Target, a Knr4/Smi1-like domain-containing protein from Pseudomonadota: MTNVPPELIAYHQSGKSLVCELDVSPFLCEFWPLDELERYNQEYEVSEYAAGYFGFATNGGGEMYAISPSGTVVYLPFIGMEPEAAREIAASWHSFEGMLRNAL

Starting nanobody (VHH): EVQLLESGGGEVQPGGSLRLSCAASGFTFSDYYMSWYRQAPGKQREWVSTINIDGKTYYAESVKGRFTISRDNAKNTLYLQMSSLRAEDTAVYYCAKLQWYRDFRPRDLGPYWGQGTLVTVKP

A model of the two together, with the target as the first chain:
Amino acid sequence: MTNVPPELIAYHQSGKSLVCELDVSPFLCEFWPLDELERYNQEYEVSEYAAGYFGFATNGGGEMYAISPSGTVVYLPFIGMEPEAAREIAASWHSFEGMLRNAL
Amino acid sequence: EVQLLESGGGEVQPGGSLRLSCAASGFTFSDYYMSWYRQAPGKQREWVSTINIDGKTYYAESVKGRFTISRDNAKNTLYLQMSSLRAEDTAVYYCAKLQWYRDFRPRDLGPYWGQGTLVTVKP
């Protein structure tokens, strides 16, 4: 299972920070390492609970960042994960990437 | 074992002030983003404020200018100074340790929470 979204591969290969802040509560975005993305999606059963979503980061506060089937970036909660619980953060990856600030 | 113990809640008149504290143990406090959340009766828990490892602070719009989050890494303590309190601030306030990705295991489902401390702003 091998469908890491290309925009995530590109981000990781760009050398940009994997620990970021943005103006969405609680203001933390920590990317999962590229080589662990598929494993984390499997372990949290994202395809089972939110088909078509792909998780890529955590806010540390009980939600993952995910790319939706329509290409939006959303929060998905770890507890009670389902498409109806998704909360949109950005309309596209490009928009989301523009929100990030390096936290180092 | 991670433990977070909130204190400092109580009853206060509108316009009053309270200072909440959260004593933390069981982890390297200075390595973590810390937050305050609150839950009013019949409502979902909502984010109030975050302080990062460098001491930079963030606030919900509803509390900005009235609340100040701070941390004392030497004492492993998180604070929330609340002023100009309003009836809508009545809630149980929770200290939260935000989790890094390496803290996630199949059974790690969210931040570590304290037990909460009740703040009541009288009518």

The site ran from the target's strand residues Val19, Glu21, Leu28 and Glu30, across loops bearing Pro26, Phe27 and Gly60, to a hydrophobic patch of Tyr44, Phe78 and Ile79. The binder's CDR1 and CDR2 gathered around target Glu21, its framework Trp47 lay against the Pro26 loop, and CDR3 covered most of the rest. Numbering is sequential along each chain, not an antibody scheme. All structures and effects on binding here were computed, not measured.

For binding to the target, Q99N with Y101I was predicted to be about neutral, so the starting design remained the baseline. In CDR3, Asn99 kept the backbone-to-backbone hydrogen bond with target Gly60. Ile101 kept its backbone bond to target Glu30 and its packing against Glu30 and Trp32, trading Pro33 for Tyr40. Neither bond uses the binder's side chain, which may explain the tolerance.

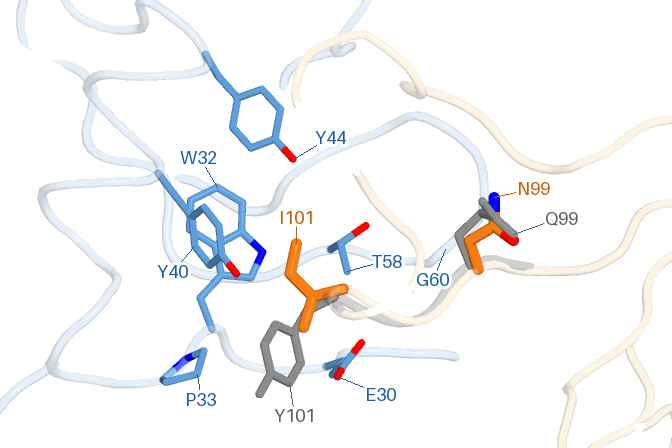
Q99N and Y101I near target Glu30, Trp32, Tyr40 and Gly60, with old side chains gray, new ones orange and target residues blue. The close-ups each come from a single predicted structure, whose polar contacts are dashed; the text goes by what most predictions agree on, which may be fewer bonds.

As for Q99L, this mutant was predicted to bind far more loosely. Gln99 had bonded to target Gly60, but the leucine version could not be placed reliably. Since asparagine was tolerated, a polar amide may help this part of CDR3 hold its shape.

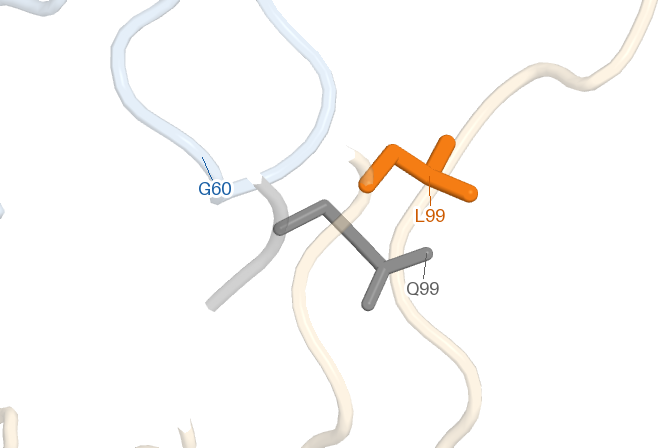
Q99L beside target Gly60.

Consider Y33F with D108R, which greatly worsened computed binding. In CDR1, Phe33 still lay against target Glu21 and Leu28, but lacked the hydroxyl that had hydrogen-bonded to Glu21. CDR3 position 108 only grazed target Tyr44 with either side chain. The lost bond is a plausible cause, though the charge reversal was not tested separately.

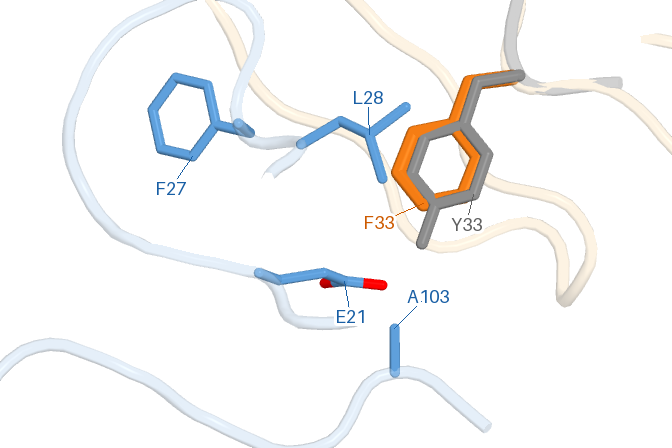
Y33F with target Glu21, Phe27 and Leu28.

N52K with Y58W sharply weakened predicted affinity. In the baseline, CDR2 residues Asn52 and Tyr58 both hydrogen-bonded to target Glu21. Lysine can pair with glutamate, but a longer side chain beside a bulky indole may not fit this cluster. The mutant gave no dependable structure against which to check that idea.

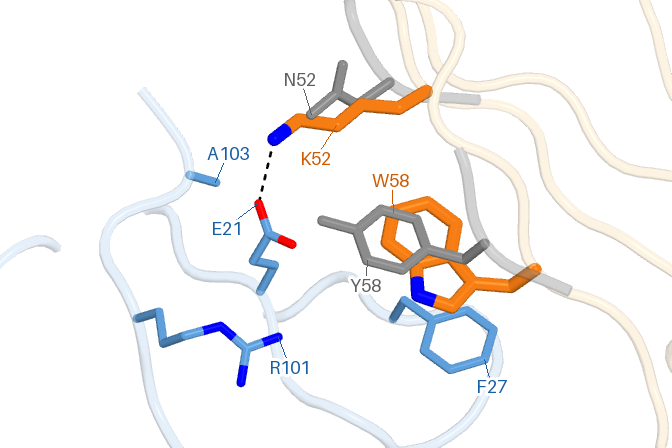
N52K and Y58W around target Glu21 and Phe27.

With S35T and W100Y in place, the binder fell far below the baseline in modelled binding. Ser35 in CDR1 had only brushed target Pro26, whereas Trp100 in CDR3 had spanned target Val19, Leu28 and Glu30. Tyrosine's smaller ring may cover that surface poorly, but the mutant's placement was uncertain and either edit could have contributed.

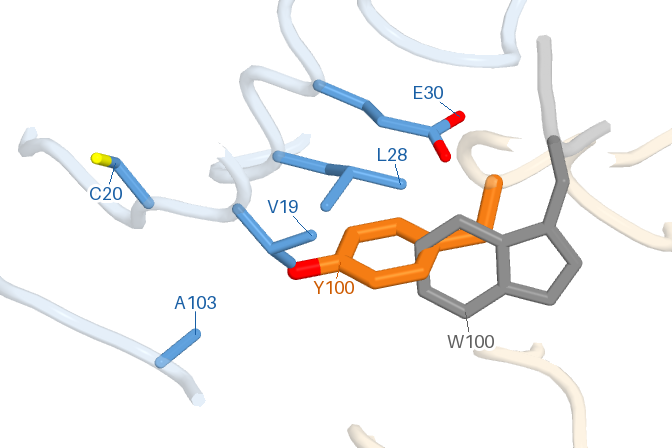
W100Y, laid onto the baseline's pose, near target Val19, Leu28 and Glu30.

When the binder carried L98F, its expected affinity fell steeply. Leu98 in CDR3 had nestled among target Pro26, Leu28 and Gly60, and no convincing arrangement emerged with phenylalanine. Both residues are hydrophobic, so the likely problem was fitting a larger, rigid ring into that space.

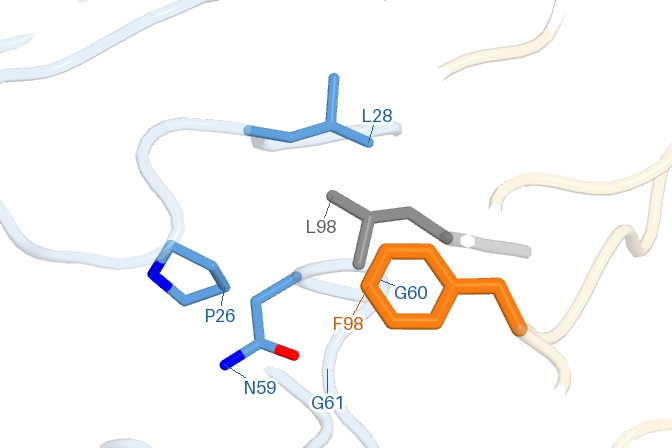
L98F among target Pro26, Leu28 and Gly60.

For predicted binding, L98F with Y101K was very harmful, and the complex was again poorly defined. Lysine replaced a ring that had rested on target Glu30, Trp32 and Pro33. Any attraction to Glu30 did not rescue the mutant, but L98F was so damaging alone that this says little about Lys101.

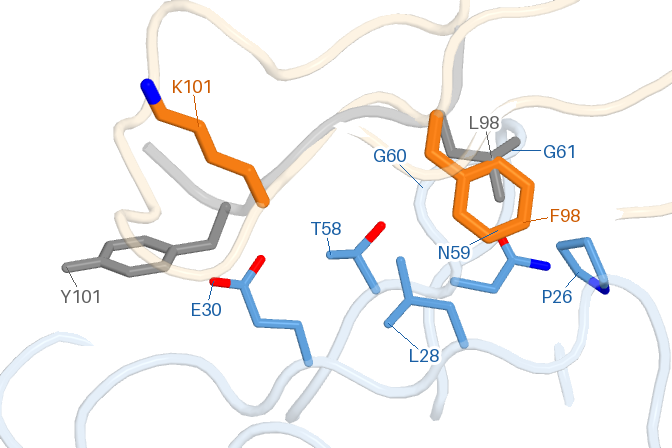
L98F and Y101K, overlaid on the baseline's pose, with target Pro26, Leu28, Glu30 and Gly60.

In the case of F104S with L109I, the binder was predicted to hold the target more loosely. Phe104 in CDR3 had contacted target Thr58 and Phe78, while the small, polar serine found no lasting partner. Position 109 kept target Phe78 but exchanged Ile79 for Tyr44. Reduced hydrophobic coverage could explain the drop, with the share of each edit unknown.

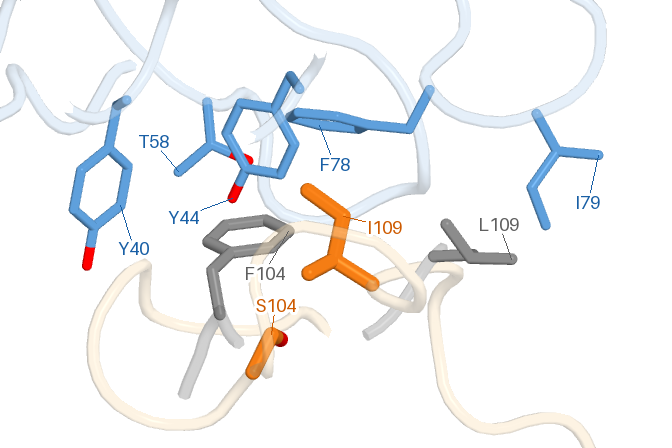
F104S and L109I near target Tyr44, Thr58, Phe78 and Ile79.

Take K97V with P111V, which made modelled binding much worse. At the two ends of CDR3, Lys97 had skimmed target Gly60 and Pro111 had sat against Gly61. The mutant had no trustworthy binding mode. Proline restricts the backbone, and these two residues may support the loop's shape beyond what their contacts suggest.

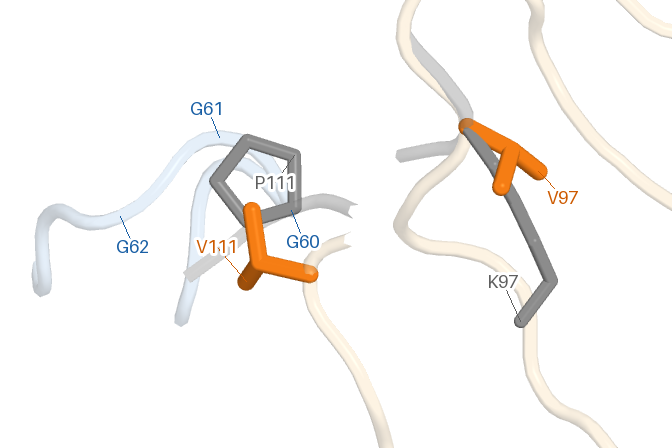
K97V and P111V, laid onto the baseline's pose, beside target Gly60, Gly61 and Gly62.

Y33K with Y101A greatly lowered computed affinity and left the binder's position unresolved. Tyr33 had hydrogen-bonded to target Glu21 and leaned on Leu28, while Tyr101 had covered target Glu30, Trp32 and Pro33. A flexible lysine and a methyl group probably could not replace that combined packing, even with acidic residues nearby.

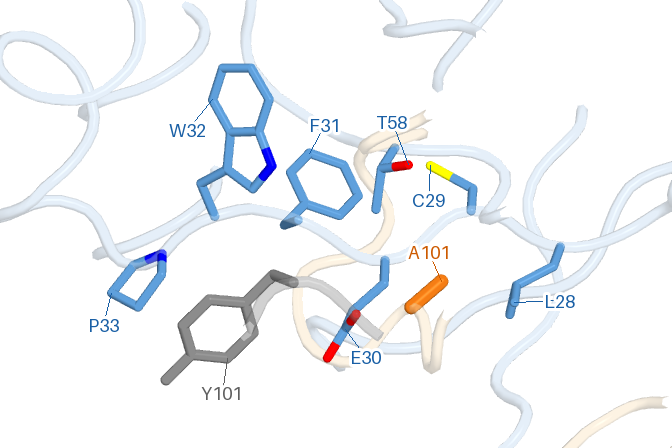
Y101A, overlaid on the baseline's pose, near target Glu30, Trp32 and Pro33.

With F104V in place, the binder outperformed the baseline in predicted binding, and this mutant became the new baseline. Valine gave up phenylalanine's contacts with target Thr58 and Phe78 and settled against the helical Tyr44. A compact hydrophobic residue may let CDR3 sit more comfortably while retaining a contact that serine had lacked.

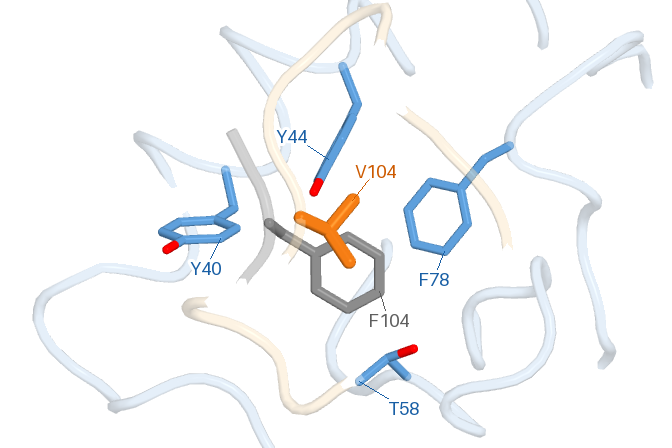
F104V with target Tyr40, Tyr44, Thr58 and Phe78.

When the binder also carried I53L and D54G, its expected affinity rose, and both edits joined F104V in the baseline. In CDR2, Ile53 had made a glancing contact with target Leu104, whereas Leu53 had no consistent partner. Position 54 had none before or after. The contacts do not explain the gain, though glycine might ease the loop's turn.

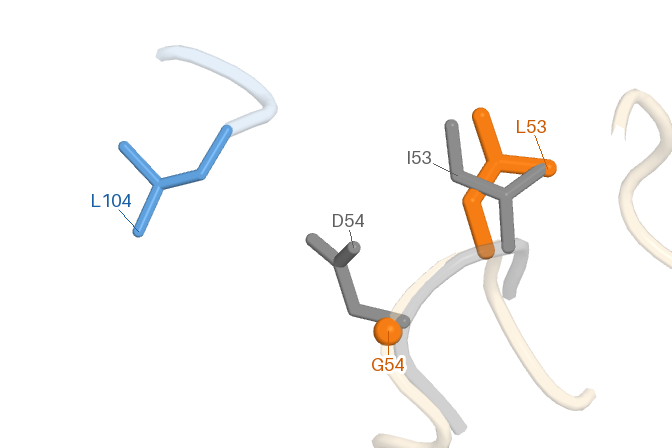
I53L and D54G near target Leu104.

For modelled binding, Y58E was harmful. Tyr58 had hydrogen-bonded to target Glu21 and pressed against both Glu21 and Phe27. Glutamate kept only the Phe27 packing and brought a negative charge close to target Asp23. Binder Lys56 gained a salt bridge to Glu21, apparently too little to offset the lost bond and likely repulsion.

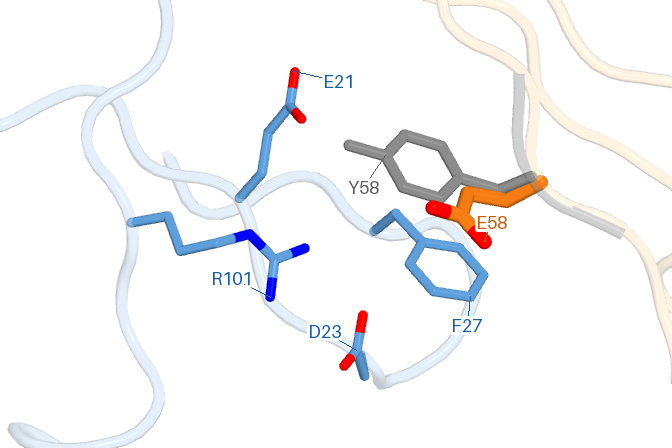
Y58E among target Glu21, Asp23 and Phe27.

As for W100N, the mutant was predicted to bind much more loosely than the baseline. Tryptophan's packing across target Val19, Leu28 and Glu30 shrank to a marginal contact with Glu30. This single edit suggests that broad coverage of those strands matters, which a short amide cannot provide.

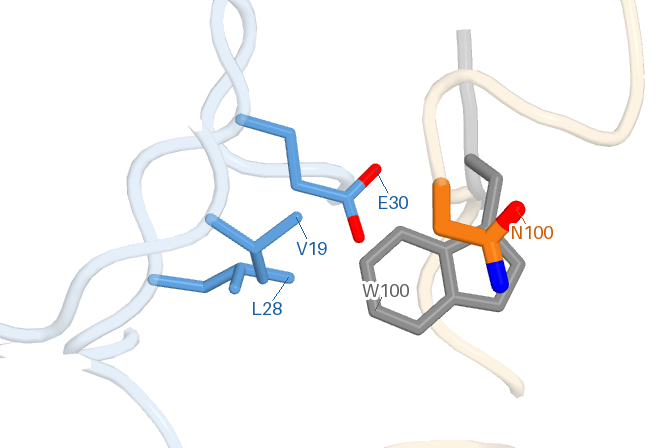
W100N with target Val19, Leu28 and Glu30.

Consider W100F with Y101I, which severely worsened computed binding. Phe100 kept target Val19 and Glu30 and added a backbone bond to Glu30, but lost Leu28. Ile101 lost target Pro33 while retaining its other partners. Elsewhere, binder Pro106 gained packing with target Tyr40 and a backbone bond to Tyr44, and binder Gln99 lost its bond to Gly60. Y101I had been tolerated alongside Q99N, so suspicion falls on the smaller ring at 100, although this pair did not isolate it.

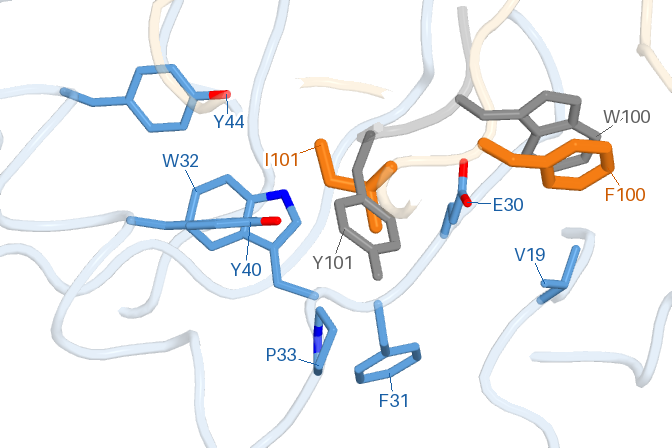
W100F and Y101I near target Val19, Glu30, Trp32, Pro33 and Tyr40.

R105S with L109V improved predicted affinity, and both edits were kept. In CDR3, Arg105 had made a backbone bond to target Tyr44 in the starting design, but by this baseline it only grazed that residue, as did serine. Val109 retained leucine's partners, target Phe78 and Ile79, and added Tyr44. Reaching the whole patch, which Ile109 had not done, may have helped, though removing the arginine could also have mattered.

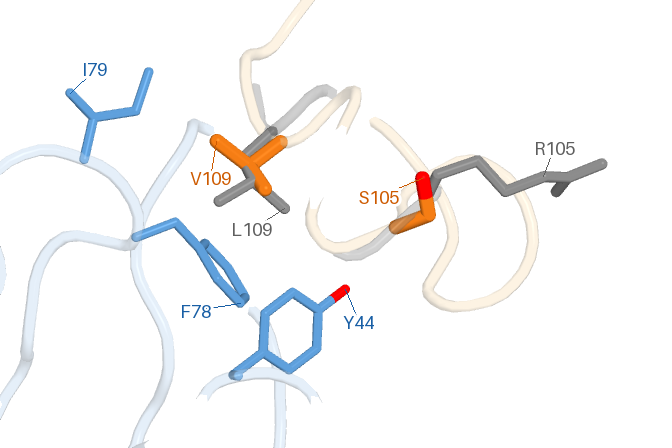
R105S and L109V beside target Tyr44, Phe78 and Ile79.

The best design of the series combined I53L, D54G, F104V, R105S and L109V. It ranked far above the start in predicted binding, with a confidently modelled interface.

Its sequence: EVQLLESGGGEVQPGGSLRLSCAASGFTFSDYYMSWYRQAPGKQREWVSTINLGGKTYYAESVKGRFTISRDNAKNTLYLQMSSLRAEDTAVYYCAKLQWYRDVSPRDVGPYWGQGTLVTVKP

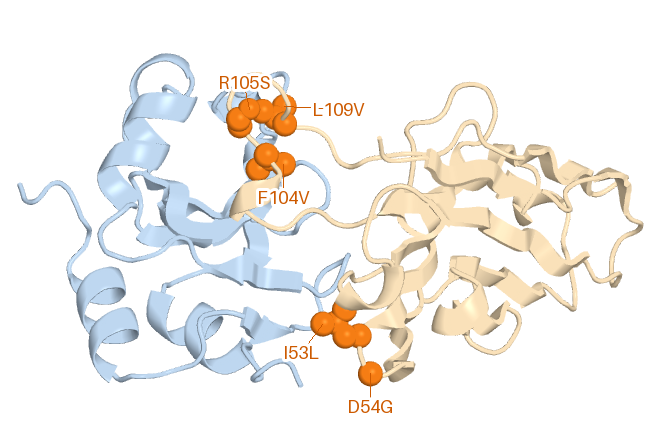
The whole final complex, with the target pale blue, the binder pale orange and side chains that differ from the start as orange spheres.

The predictions favor a binder that surrounds target Glu21 with neutral hydrogen-bond donors: Tyr33, Asn52 and Tyr58. In CDR3 they favor leucine at 98 between target Pro26, Leu28 and Gly60, an amide side chain at 99, and tryptophan at 100 across the strands. Position 101 supplied a backbone bond and packing at target Glu30, with tyrosine or, in one pairing, isoleucine. Binder Trp47 and Thr50 held the target's Pro26 loop but were never varied, and Pro111 lay against target Gly61 and Gly62.

Toward target Tyr44, Phe78 and Ile79, the predictions favor compact side chains: valine at 104, and valine at 109 together with serine at 105. In the final model, binder Pro106 and Val109 carried the packing there, so Val104 may act partly through loop shape, as may Leu53 with Gly54 in CDR2.

They disfavor an acid at binder position 58, phenylalanine at 98, leucine at 99 and a smaller residue at 100. On the weaker evidence of paired edits, they also argue against replacing Tyr33 or Asn52, putting serine at 104, or disturbing Lys97 and Pro111 at the base of CDR3.